# Changing a minibinder against a Streptomyces ArsR regulator

The starting design is a 67-residue minibinder whose two helices lie against a mostly helical surface of its target, an ArsR family transcriptional regulator from Streptomyces.

Target sequence: MKFTIIAMGSNVDEKREALFEKLKSKGVSSERRQYLRRVAVVGASPEIIKWLRTEMKKEMSVQDIADLFGITRQGVYHHIKSDASQLDQGDRADLKELRPFTVPAHQQQCSLYNYITAHMKFALNPDPSSFTAVRWRELRNWWATLDEGEIIVHDPDQPGNDLAQCGGWRLEARVPADGDLIVRPHAKPTAQQRKVFTRKVIDEALKRDAE

Starting design: SLEAYYRLALSTLDEMEQYHLSNARAELGERDPGAFRRREAAIRAMFERMRRNLRADYERERRRRAQ

The binder's first helix sets L8, T12, L13 and M16 against a largely nonpolar target patch around V41 and V42, while its E15, Y19 and H20 add polar contacts. The second helix meets target E47 and I48. All structures and shifts in binding described here are computed, and none has been checked by experiment.

## D57→K

What happens when binder D57, which only grazes target M1 and K2, becomes lysine? Predicted binding is essentially unchanged, so the starting sequence remains the working design. The lysine just brushes target M1 and F3, probably too peripheral to matter here. Binder Y5 loses its hydrogen bond to the backbone of target V41.

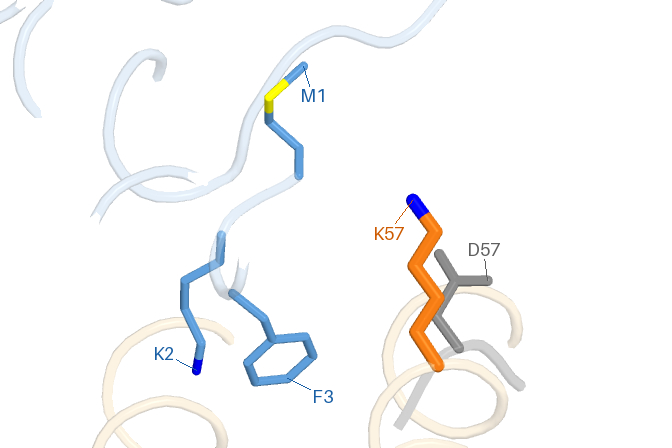
D57→K beside target M1, K2 and F3, with the old side chain in gray, the new one in orange and target residues in blue. The close-ups each come from a single predicted structure, whose polar contacts are dashed; the text follows the consensus of the predictions, so the two can differ.

## R49→Y

Binder R49 forms a salt bridge with target E47. How does tyrosine fare there? The predicted effect is strongly negative, and arginine stays. The variant cannot be placed reliably on the target, but losing the charge pair is a likely cause.

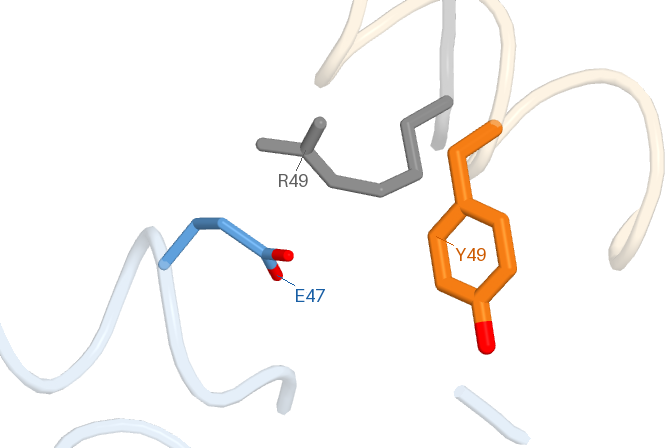
R49→Y with target E47.

## L13→V

Binder L13 rests against target V42. What does valine do in its place? The modelled interaction gets weaker, and the change is dropped. Valine still touches V42, so the contacts alone give no explanation. Its shorter reach or lower helix propensity may be responsible.

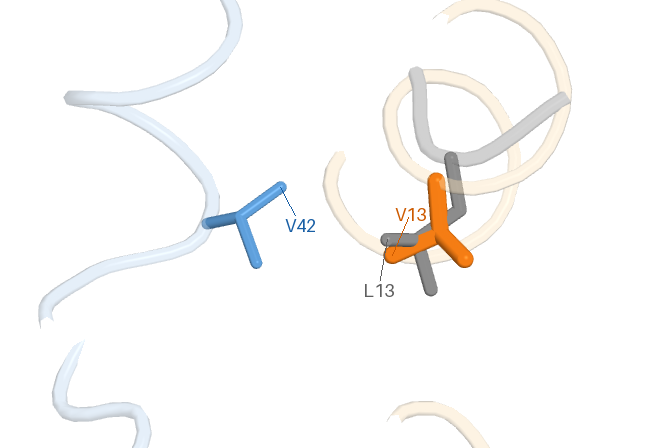
L13→V with target V42.

## H20→S

Binder H20 hydrogen-bonds to target Y35 and lies against both Y35 and W51. What follows from serine here? Predicted binding is reduced, so histidine stays. Serine hydrogen-bonds to target W51 and E55 in a shifted pose. Some packing is gained elsewhere, but binder L13 and M16 leave target V42. The new contacts apparently do not repay those lost.

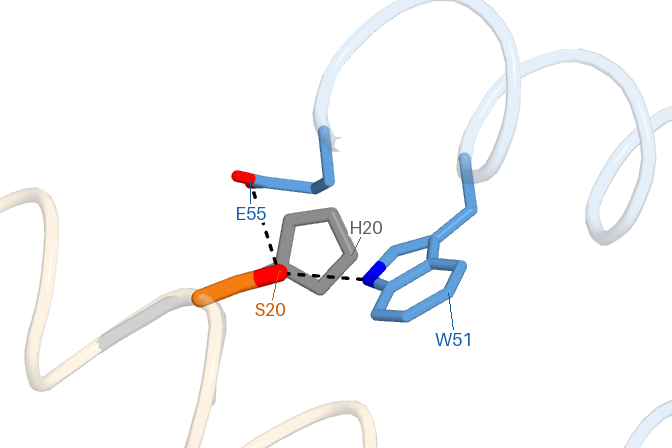
H20→S with target W51 and E55, the old binder overlaid on the new pose.

## E15→M

Binder E15 lies along target R38 and forms a salt bridge with it. How does methionine compare? It is predicted to destabilize the complex greatly and is set aside. No dependable pose emerges. Methionine offers length without charge, which suggests that the pairing with arginine matters.

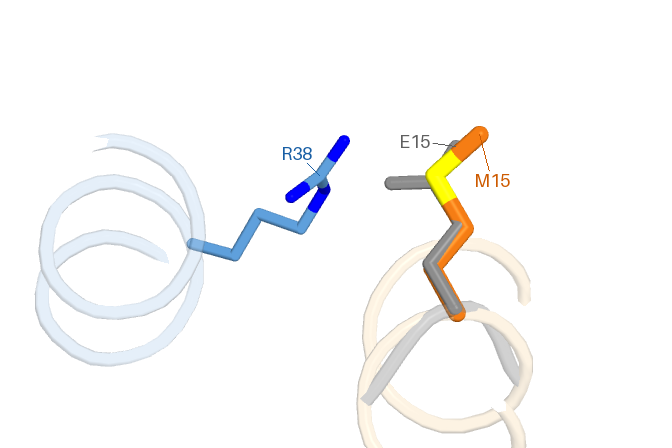
E15→M with target R38, the variant overlaid on the earlier design's pose.

## L54→K

Binder L54 makes only glancing contact with target M1. What if it becomes lysine? The change is predicted to improve binding, and K54 enters the working design. Lysine hydrogen-bonds to the backbone of target V42, while binder Y5 loses its bond to target V41. A long side chain ending in a hydrogen-bond donor seems to reach a partner that leucine cannot use.

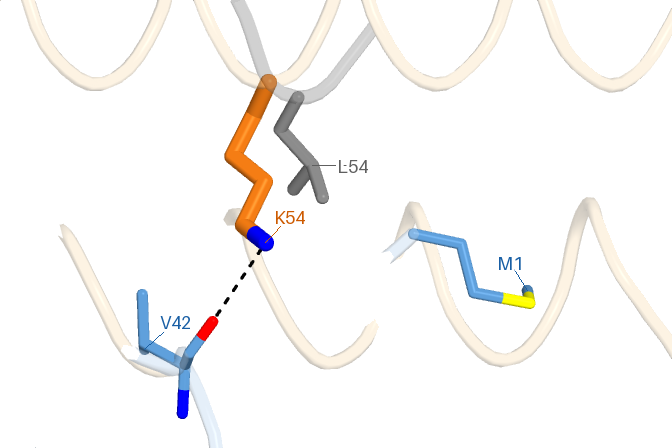
L54→K with target M1 and V42.

## M16→F

Binder M16 nestles among target Y35, R38, V39, V42 and I48. What is the effect of phenylalanine? The modelled interaction gets much weaker, and methionine is retained. The ring keeps those neighbours except I48, but the binder shifts, parting its T12 from target R38 and its L13 from target V42. A rigid ring probably fits this hollow less well than a flexible chain.

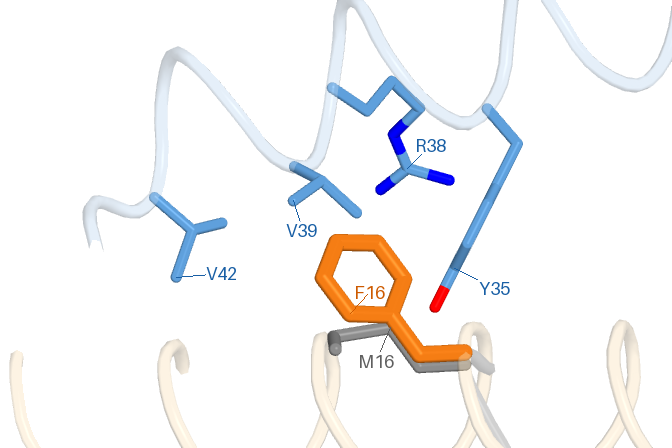
M16→F with target Y35, R38, V39 and V42, the old binder overlaid on the new pose.

## H20→M

How does methionine do in place of binder H20, the neighbour of target Y35 and W51? Predicted binding is sharply reduced, and H20 remains. The variant's placement is uncertain. Taken with the serine result, this suggests that the site favors histidine's combination of a flat ring and a hydrogen bond to Y35.

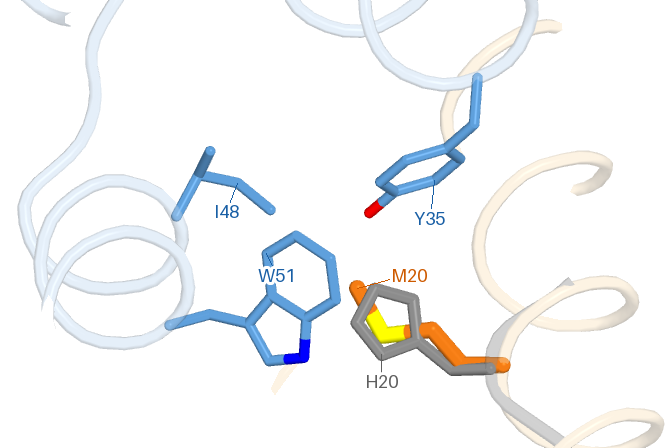
H20→M with target Y35, I48 and W51, the variant overlaid on the earlier design's pose.

## K54→E

Binder K54 donates a hydrogen bond to the backbone of target V42. What does reversing its charge do? The predicted effect is negative, so lysine is kept. Glutamate forms a salt bridge with target K2 in a shifted pose, where binder L2 and Y5 touch target F3 and Y5 regains its bond to target V41. Glutamate cannot donate to a backbone carbonyl, and that loss may outweigh the gains.

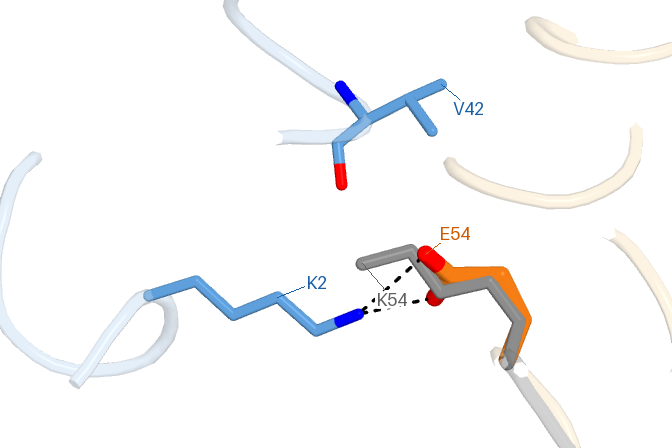
K54→E with target K2 and V42, the old binder overlaid on the new pose.

## D57→K alongside K54

In the working design, binder D57 has no lasting contact with the target. What does lysine do in this setting? Predicted binding is improved, and the working design becomes L54→K/D57→K. The pose moves, but K57 finds no steady partner either, so direct contacts do not explain the gain. The same change is neutral in the starting design, so its effect appears to depend on the surrounding sequence.

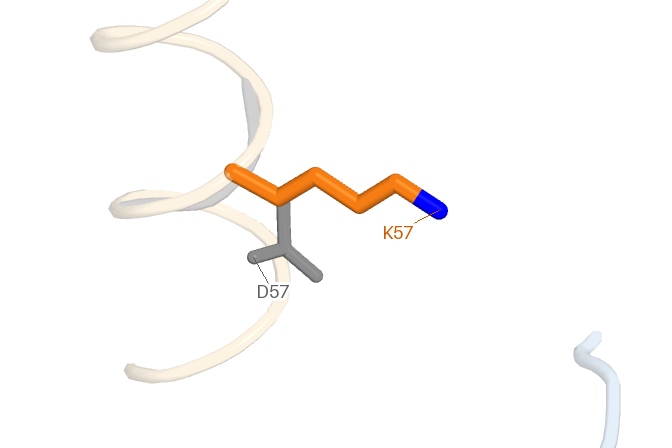
D57→K, the old binder overlaid on the new pose, with no target residue near enough to draw.

## M16→W

What happens when tryptophan replaces binder M16 amid target Y35, R38, V39, V42 and I48? It is predicted to impair binding severely and is discarded. There is no trustworthy pose to inspect, but as with phenylalanine, a bulky aromatic group probably fits the space poorly.

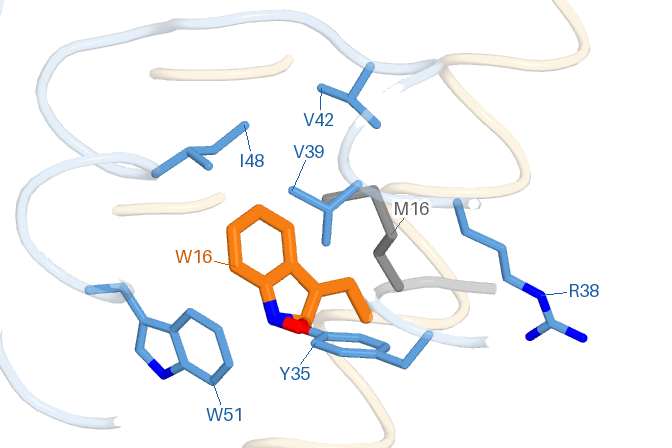
M16→W with target Y35, R38, V39, V42, I48 and W51.

## Y19→M

Binder Y19 leans on target E31 and Y35 and hydrogen-bonds to target R32. How does the complex respond to methionine? The modelled interaction becomes far weaker, and tyrosine stays. The new contacts cannot be assigned with confidence. Methionine lacks both the ring and the hydroxyl, and each loss may contribute.

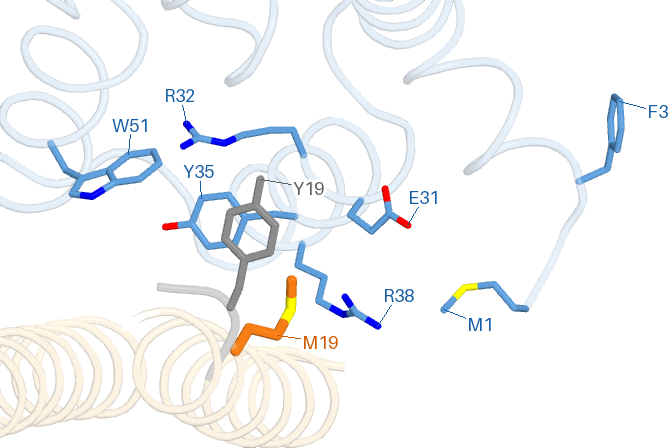
Y19→M with target M1, F3, E31, R32, Y35, R38 and W51.

## L8→W

Binder L8 sits against target V41. What comes of tryptophan here? The change is predicted to destabilize the complex markedly, so leucine remains. Tryptophan still touches V41, but the pose shifts and binder T12 loses its own contact with that valine. The large ring may push the helix out of its seat.

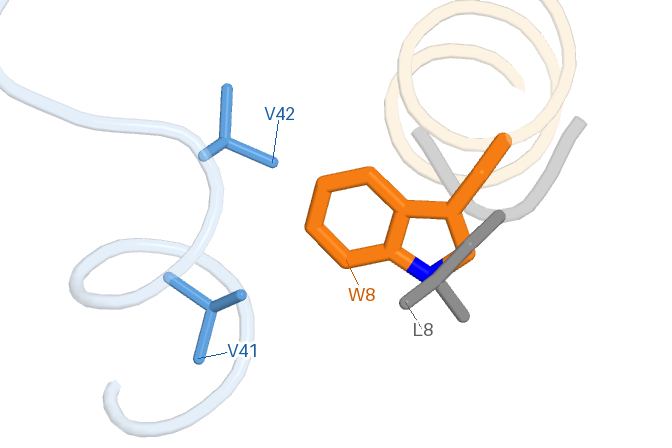
L8→W with target V41 and V42.

## Y19→R

What if binder Y19, in contact with target E31, R32 and Y35, becomes arginine? The predicted effect is strongly negative, and the working design stands. No reliable pose is found. Arginine might in principle pair with E31, but it removes the aromatic ring and could be repelled by R32.

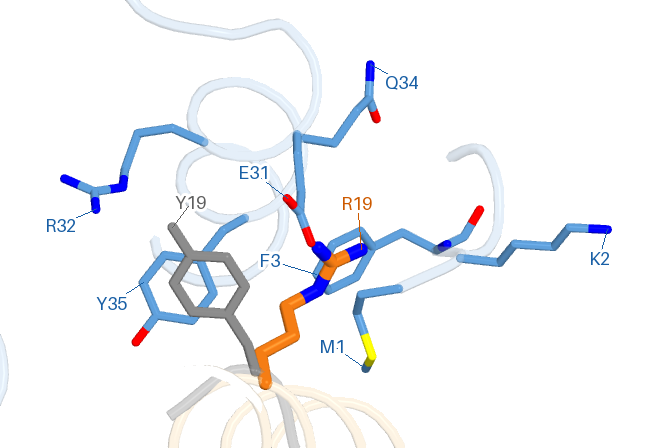
Y19→R with target M1, K2, F3, E31, R32, Q34 and Y35, the variant overlaid on the earlier design's pose.

## Y19→F

Binder Y19 both packs against target E31 and Y35 and bonds to target R32. What does removing only its hydroxyl do? Predicted binding is reduced, though less than with methionine or arginine, and tyrosine is kept. In a shifted pose, phenylalanine touches target E31, Y35 and W51 but has no bond to R32. Ring and hydroxyl both seem to count.

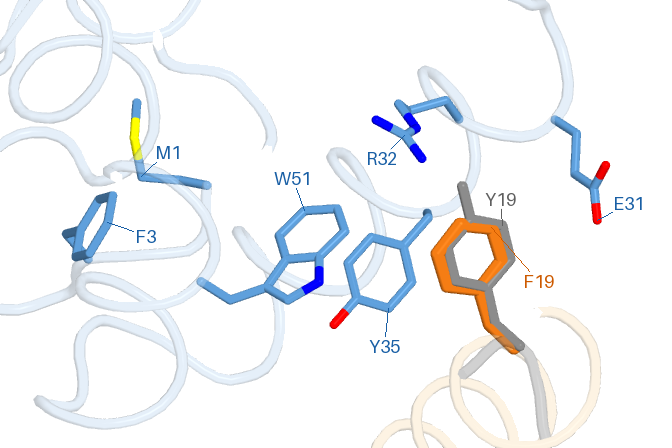
Y19→F with target M1, F3, E31, R32, Y35 and W51.

## T12→S

Binder T12 touches target R38, V41 and V42. How does serine, a methyl group smaller, compare? It is predicted to stabilize the complex, and S12 joins the working design. Serine keeps R38 and V41 but gives up V42 as the pose adjusts. A smaller, unbranched side chain may let the helix settle more comfortably.

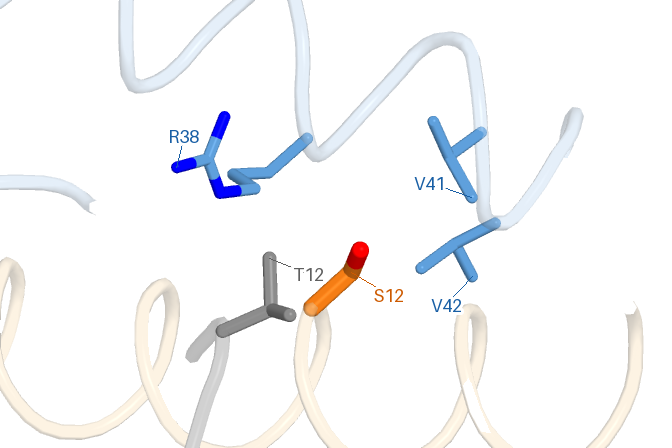
T12→S with target R38, V41 and V42.

## S12→A

Binder S12 now lies against target R38 and V41. What does alanine do there? Predicted binding is about unchanged, so serine stays. Alanine touches the same residues, which suggests that small size matters more here than the hydroxyl.

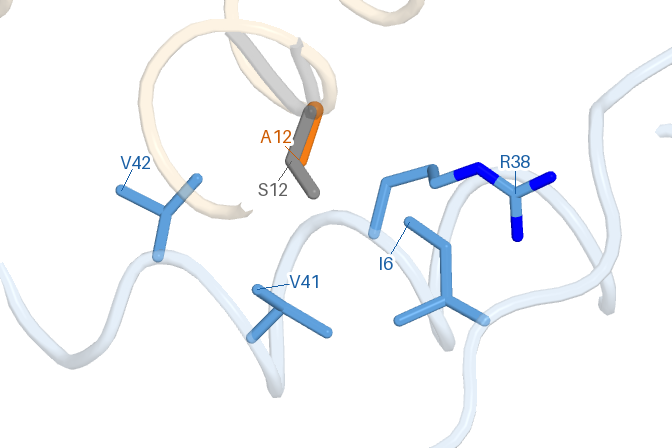
S12→A with target I6, R38, V41 and V42.

## Y19→R alongside S12

With S12 in place, binder Y19 contacts target F3, E31, Y35 and W51 and hydrogen-bonds to R32. How does arginine fare in this setting? It is again predicted to impair binding severely and is not adopted. Its pose is unresolved, and the likely costs are still the lost ring and a positive charge near target R32.

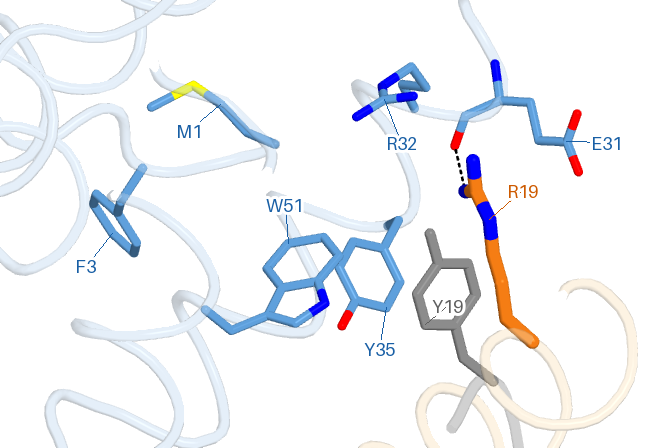
Y19→R with target M1, F3, E31, R32, Y35 and W51.

## L54→K/D57→K/T12→S and what the target favors

The best design overall is: SLEAYYRLALSSLDEMEQYHLSNARAELGERDPGAFRRREAAIRAMFERMRRNKRAKYERERRRRAQ

Its predicted binding is greatly improved over the starting design, and its interface is modelled with confidence.

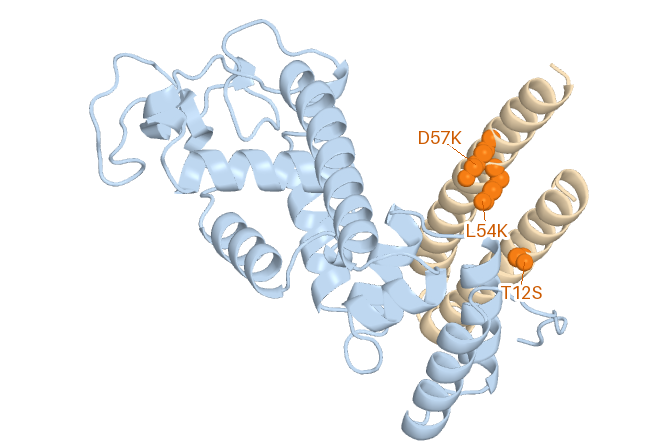
The whole final complex, with the target in pale blue, the binder in pale orange and the changed side chains S12, K54 and K57 as orange spheres.

The predictions favor a first helix that fits closely against the target patch formed by Y35, R38, V39, V41, V42 and I48. On the binder, that means flexible methionine at 16, leucines at 8 and 13, and a small residue, serine or alanine, at 12. Beside the patch, they favor rings that also form hydrogen bonds: binder Y19 with target R32, and binder H20 with target Y35.

Around this core, the preferred binder pairs E15 with target R38 and R49 with target E47, and reaches the backbone of target V42 with K54. Lysine at 57 is favored once K54 is present, for no reason visible in the contacts. The predictions argue against aromatic bulk at 8 or 16, valine at 13, giving up the ring or the hydrogen bond at 19 or 20, breaking either salt bridge, and glutamate at 54.